Interviewer: The target is a RadC-like JAB domain-containing protein from an unclassified Marinobacterium: MSKFTNQEQQVINAALSVIQNKLSQKNGLALPIEMQNYLRIRLACDKDEWLCAMFMNNQYRMISFQRLFRGPVSVSSFMLRVIARKALELNAAAVVLCQNHIEGDVVPRDEERELAGKVRDALALFSIRLLDHIFVSKKDSYSLAEYELLHLGR

The starting design is a 63-residue minibinder: PSLAEQRPAAIARVGAEAVKLERKAGEEGLEAVTSADILYLQGLVDNFFEVKALYDEEQRRLQ

The two are predicted to dock like this:
């Protein structure tokens, strides 16, 4: 997707702020479709694949959303260390991983499923829950917890 | 309407709805902004993205 005008970007950011403000007030464990749509819209303008994390407090309100790694995911101890360090620095109680796929569908690859499991285990040592790993494209989303790993950090 | 006309119209609808919901939250409290309100706003953003994509494709063909 090519460049937006400054005015268009300002309007998109205003819409994202409205959506984020409402979603940050919710205190449920489930990731509602509004949250999946928020993540999809937030990453829709990126031309690169990103592995991102949404860090949440004890009431499951978003503390921070961060783009952590650019490019294809490859499970490594470095990725696990970075994710855990950020969660601890923010005093997060929960984390949602999010990743955009530029081409193809939103179905996770095996390495991406493996990453979710390893992040869950690493965070569990500190009583931090991995609630989900969401895969997005411009028009679709896929929740790993909902469709494949029903017990992932619930 | 042409894509050149649709693009500014689509983003204007996003902006108008965002302002409307911000005002509603401020005057009536954030609880008054419902899940349906959020889904509708997200749909307007998606519509703008679709129009923008079609506009960009048309501009590419005109080169």
């Amino acid at each position: 997707m090519s460049k937006f005008t400054n005015q268009e970007q300002q309007v998109i950011n205003a819409a994202l702020s409205v959506i984020q403000n409402k979603l940050s007030q919710k205190n449920g464990l489930a990731l509602p479709i509004e949250m999946q749509n928020y993540l999809r819209i937030r990453l829709a303008c990126d031309k690169d694949e990103w592995l991102c994390a949404m860090f949440m407090n004890n009431q499951y309100r978003m503390i921070s959303f961060q783009r952590l790694f650019r490019g294809p995911v490859s499970v490594s101890s470095f990725m696990l260390r970075v994710i855990a360090r950020k969660a601890l620095e923010l005093n997060a109680a929960a984390v949602v991983l999010c990743q955009n796929h530029i081409e193809g569908d939103v179905v996770p690859r095996d390495e991406e499923r493996e990453l979710a499991g390893k992040v869950r285990d690493a965070l569990a040592l500190f009583s931090i829950r991995l609630l989900d790993h969401i895969f997005v494209s411009k028009k679709d989303s896929y929740s790993l917890a909902e469709y494949e790993l029903l017990h992932l950090g619930r | 309407p042409s894509l050149a006309e649709q693009r500014p119209a689509a983003i204007a609808r996003v902006g108008a709805e965002a302002v409307k919901l911000e005002r509603k939250a401020g005057e009536e409290g954030l609880e008054a902004v419902t899940s349906a309100d959020i889904l509708y706003l997200q749909g307007l953003v998606d519509n703008f993205f679709e129009v923008k994509a079609l506009y960009d494709e048309e501009q590419r063909r005109l080169q």

Where do they meet?

Designer: Mostly along helices near the target's N-terminus. Binder helix 1 lies against target E8, V11 and V18, and the following loop meets target K22. Binder helix 2 covers target I12, I19 and I41, reaching from target E34 to S2 and F4. All structures and effects here are computed, not measured.

Interviewer: What does S35H do to the binder?

Designer: It is predicted to stabilize the complex greatly. On helix 2, serine hydrogen-bonds to target E34. Histidine keeps that bond and also rests against target L31 and E34, although binder L30 loses its packing against target K22. The ring probably helps by covering more surface while remaining a polar partner. This variant becomes the current lead.

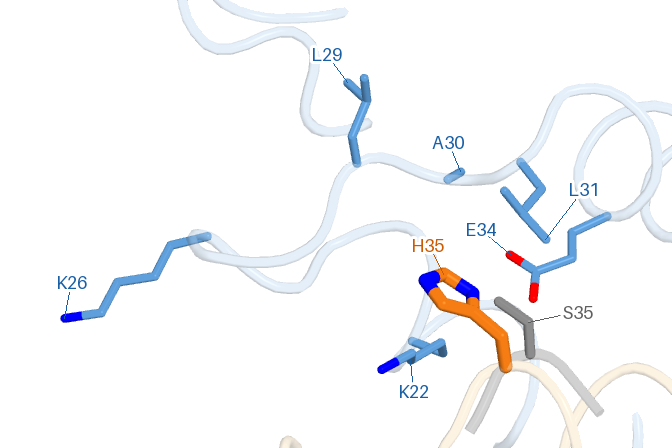
S35H, with the old side chain in gray, the new in orange, and target residues including L31 and E34 in blue. Throughout, dashed lines are the polar contacts of just the one model drawn; the text follows the consensus of the predictions, so the two can differ.

Interviewer: And D56E, far along helix 2?

Designer: It is predicted to be tolerated, with no clear gain, so the current lead stays. Aspartate hydrogen-bonds to target S2, whereas the longer glutamate only grazes target S2 and K3. Binder K52 also loses a bond to S2, which suggests these peripheral bonds contribute little.

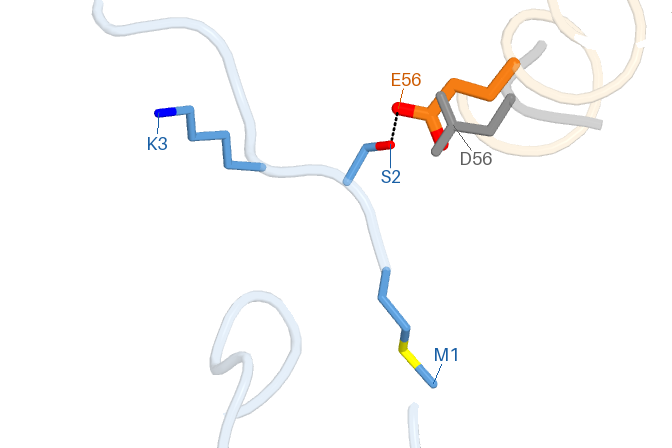
D56E beside target M1, S2 and K3.

Interviewer: What about R7H in helix 1?

Designer: The predicted effect is neutral, and the change is not kept. A salt bridge to target E8 becomes a hydrogen bond. Meanwhile binder K52 trades its bonds to target S2 for a salt bridge with E8, which may compensate.

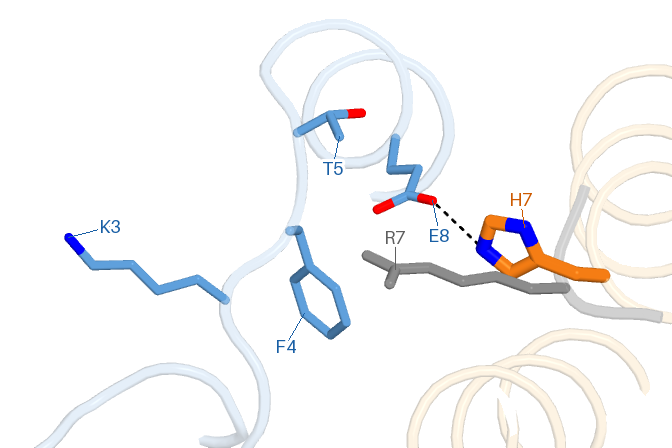
R7H near target F4, T5 and E8.

Interviewer: How does L41K fare?

Designer: It is predicted to be severely damaging. This helix 2 leucine sits against target A15, V18 and I19, and with lysine the binder cannot be placed reliably. The likely problem is burying a charge in a hydrophobic patch, where nothing replaces the water it must shed. Leucine stays.

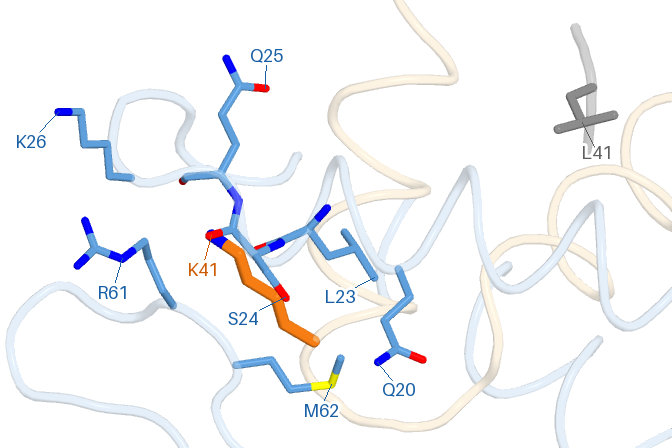
L41K superimposed on the earlier design's pose, with target Q20, L23 and S24 among the residues shown.

Interviewer: What happens with A18M in helix 1?

Designer: It is predicted to destabilize the complex and is dropped. Alanine touches target A14, and methionine extends to target A15 and V18 as well. Although other contacts appear elsewhere, binder L21 and E22 both lose contact with target V18. The longer side chain may gain its packing at its neighbors' expense.

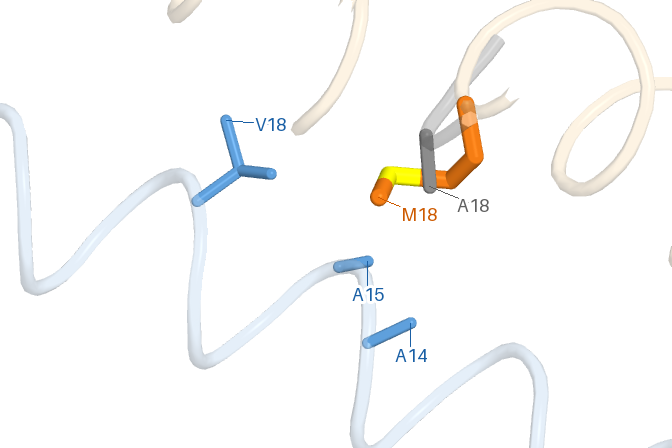
A18M with target A14, A15 and V18.

Interviewer: And L30Y/V45R?

Designer: The pair is predicted to destabilize the complex greatly. In the current lead, loop residue L30 meets target N21 and Q25, while V45 on helix 2 meets target I41. The variant has no dependable pose. Arginine may suit that nonpolar contact poorly, or tyrosine may crowd the loop, but their effects cannot be separated. Neither is kept.

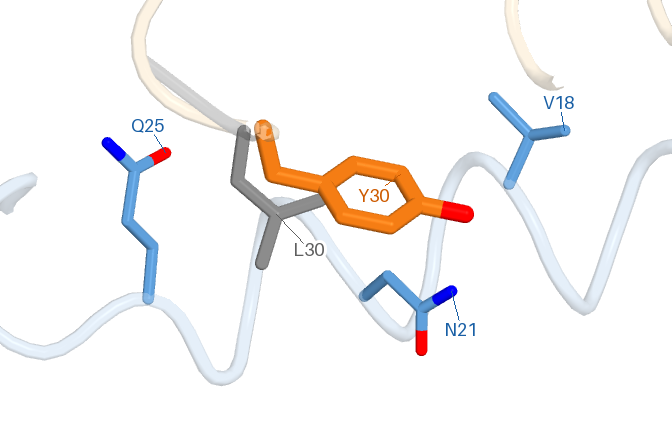
L30Y overlaid on the earlier design's pose, near target V18, N21 and Q25.

Interviewer: What about I11Y/A18F, both in helix 1?

Designer: Together they are predicted to be very damaging, and both are discarded. Binder I11 normally lies against target E8 and V11, and binder A18 against target A14. With both rings present, the binder's placement becomes uncertain. This face may lack room for them, though neither can be blamed alone.

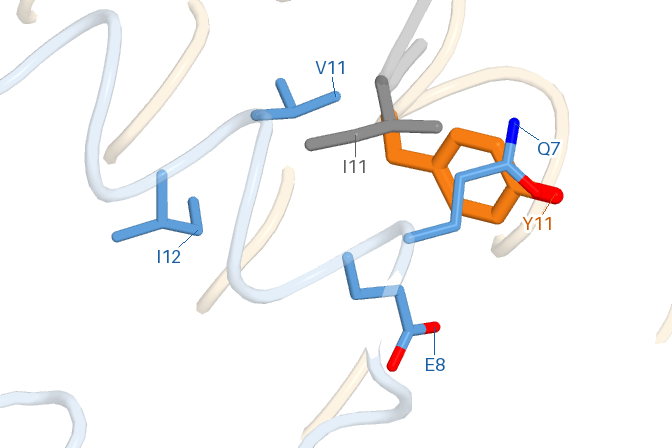
I11Y among target Q7, E8, V11 and I12.

Interviewer: How does P1M/H35S compare?

Designer: It is predicted to destabilize the complex sharply. Binder position 1 has no lasting target contact with either residue. Serine at 35 retains the hydrogen bond to target E34 but gives up the packing against target L31 and E34, even as binder L30 regains contact with target K22. Given the effect of S35H alone, losing histidine is the likely cause. The current lead stands.

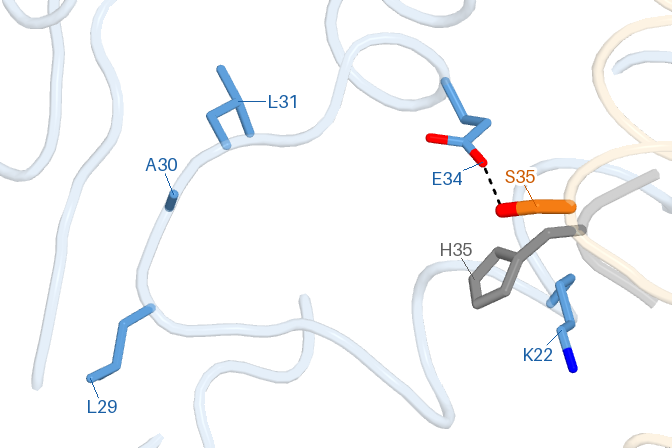
H35S beside target K22, L31 and E34.

Interviewer: What does A18Y do?

Designer: This change is predicted to be damaging, so alanine remains. Tyrosine keeps the contact with target A14 and adds target V11, so the contacts do not explain the result. Taken with methionine, it suggests that a small residue lets helix 1 sit better.

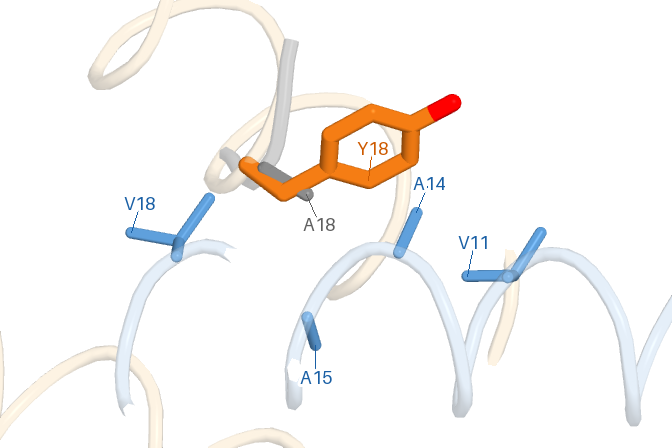
A18Y with target V11, A14, A15 and V18.

Interviewer: And H35F/L39V in helix 2?

Designer: That combination is predicted to be highly damaging and is not carried forward. Phenylalanine still touches target E34 but cannot hydrogen-bond to it, and the contact with target L31 disappears. The shorter valine loses leucine's contact with target E34, and binder I38 loses its own. A ring alone may be insufficient at 35, although the valine could also account for the decline.

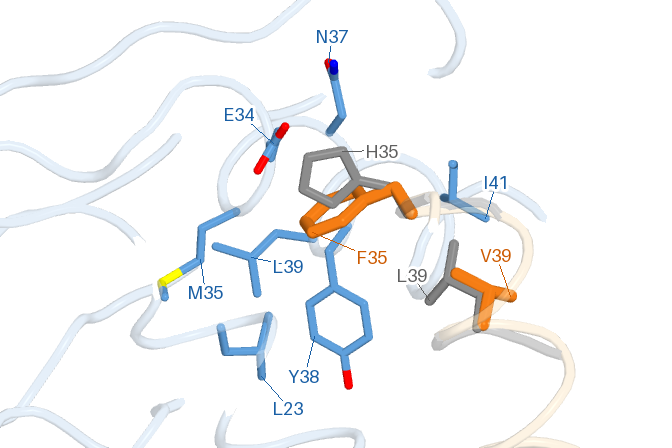
H35F/L39V with the old binder overlaid on the new pose, near target E34, N37 and Y38.

Interviewer: What is the effect of F49W?

Designer: It is predicted to destabilize the complex greatly. Phenylalanine on helix 2 nestles among target F4, I41 and A44. Tryptophan keeps A44 but exchanges the other two for target C45 and K138. Its larger ring seems unable to occupy the same hydrophobic site, and phenylalanine is retained.

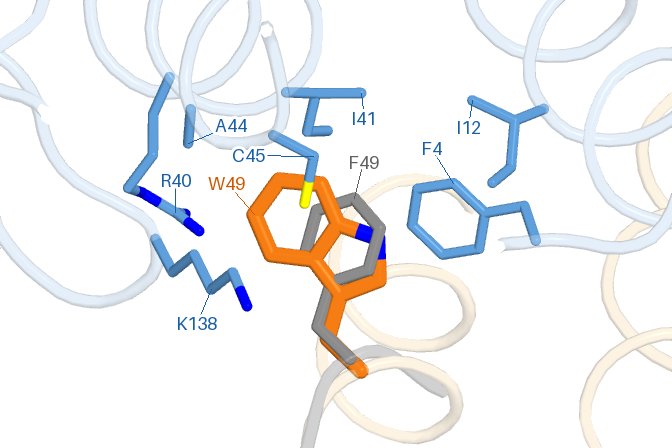
F49W amid target F4, I41, A44, C45 and K138.

Interviewer: How about Q42M/K52F, also in helix 2?

Designer: The variant is predicted to be damaging and is set aside. Methionine preserves glutamine's packing against target I19, N37 and I41, but loses its hydrogen bonds to target N37 and the E34 backbone. Phenylalanine lies along target S2, K3 and F4 without lysine's bonds to S2. Packing apparently fails to replace the polar contacts, though either change could be responsible.

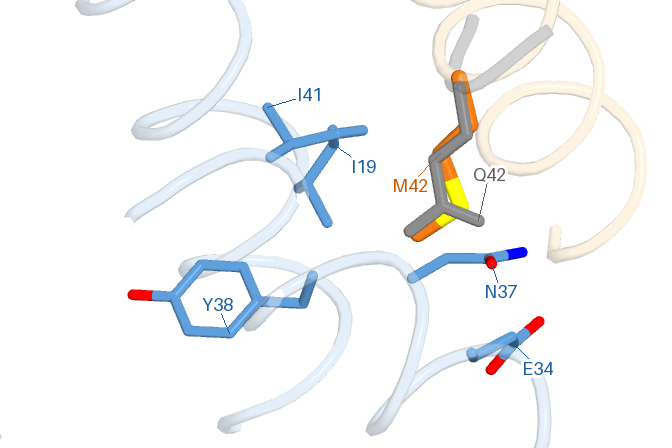
Q42M with target I19, E34, N37 and I41.

Interviewer: And F49V?

Designer: Valine is predicted to destabilize the complex, though less than tryptophan. It touches only target M1, leaving target F4, I41 and A44. With both a larger and a smaller residue faring worse, phenylalanine appears to match the site's shape, and it stays.

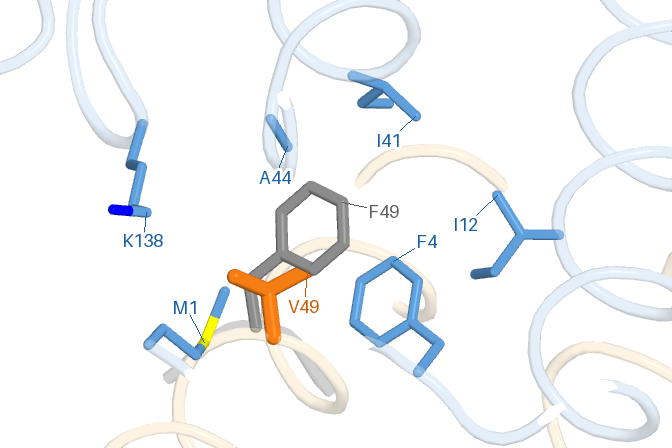
F49V near target M1, F4, I41 and A44.

Interviewer: What happens with L30M/D46L?

Designer: The pair is predicted to be advantageous. In the loop, methionine keeps target N21 and Q25 and adds target K22. On helix 2, leucine replaces a salt bridge to target R40 with packing against target N37, R40 and I41. Lysine and arginine have long nonpolar stems, and covering them may be worth more than an exposed ion pair. Neither change can take the credit alone, and both join H35 in the current lead.

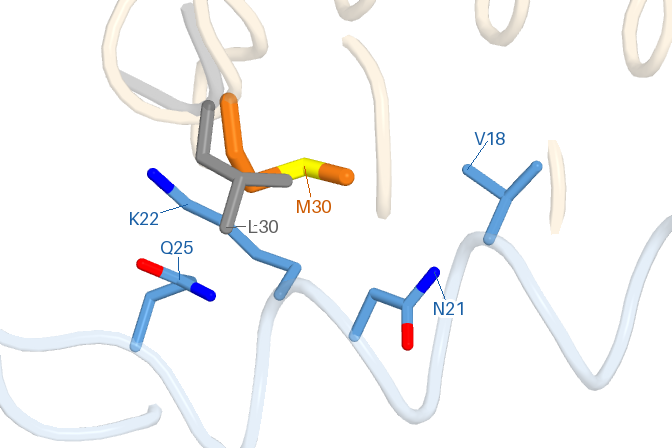
L30M beside target V18, N21, K22 and Q25.

Interviewer: How does Q42N/E50D fare?

Designer: It is predicted to be severely damaging, so the current lead holds. Each helix 2 side chain shortens by one carbon. Asparagine only touches target N37, losing glutamine's hydrogen bonds and its contacts with target I19 and I41. Binder position 50 merely brushes target K139 either way. Lost reach at 42 is plausible as the cause, but the pair does not isolate it.

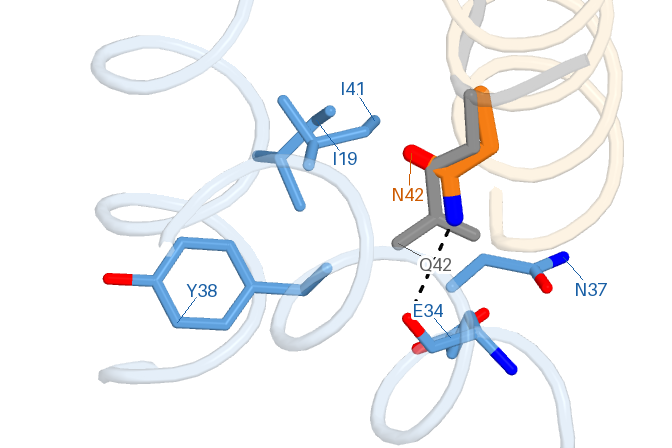
Q42N with target I19, E34, N37 and I41.

Interviewer: What about V19E in helix 1?

Designer: It is predicted to be tolerated, without benefit, and is not adopted. Neither valine nor glutamate maintains contact with the target, which probably explains why a charge makes so little difference here.

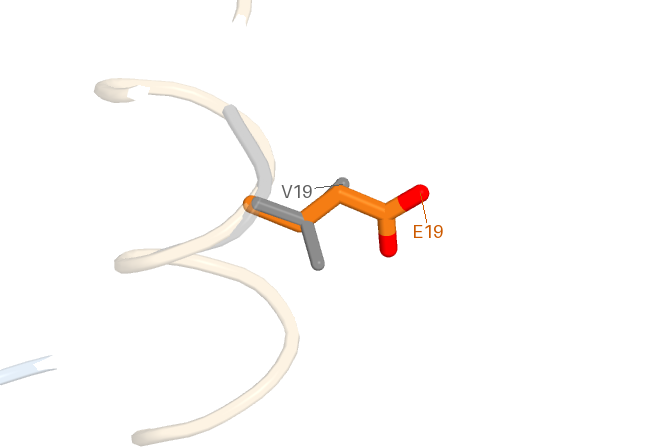
V19E, with no target residue close enough to show.

Interviewer: And A32K in the loop?

Designer: Predicted stability is essentially unchanged, so alanine stays. Neither side chain engages the target consistently. Binder Q42 gains some packing against target E34, with no evident advantage.

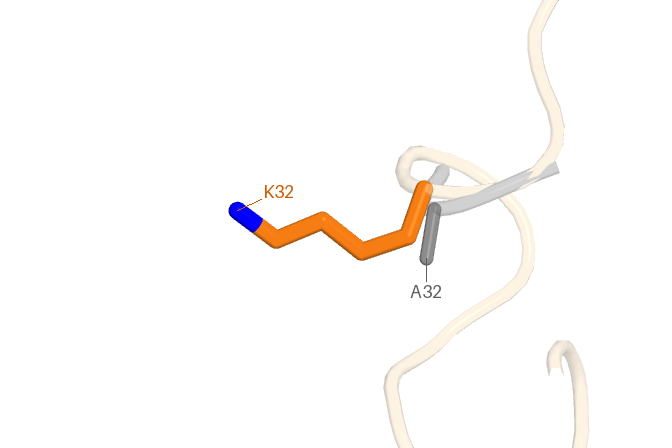
A32K, with no target residue within drawing range.

Interviewer: Which design comes out best overall?

Designer: The one carrying L30M/S35H/D46L. It has a confidently modelled interface and is predicted to form a far more stable complex than the starting design.

Its sequence is: PSLAEQRPAAIARVGAEAVKLERKAGEEGMEAVTHADILYLQGLVLNFFEVKALYDEEQRRLQ

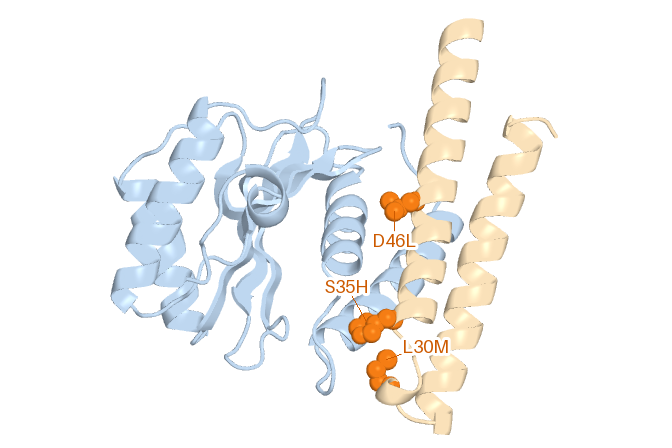
The whole final complex, with the target in pale blue, the binder in pale orange and the side chains changed by L30M/S35H/D46L as orange spheres.

Interviewer: What does this target want from a binder?

Designer: The predictions favor a closely fitted hydrophobic face on helix 2. Binder L41 suits the patch formed by target A15, V18 and I19, and binder F49 suits the site among target F4, I41 and A44. Alongside them, the predictions favor side chains that both pack and hydrogen-bond: histidine at binder 35 against target L31 and E34 and, on evidence from paired changes, glutamine at binder 42 reaching target N37 and the E34 backbone. Binder M30 and L46 are favored together, with nonpolar side chains against target K22 and R40.

They disfavor a charge like lysine at binder 41, a larger or smaller residue at 49, and bulk at 18, where alanine fares best. Binder positions 7, 19, 32 and 56 tolerate the changes tried but show no predicted gain.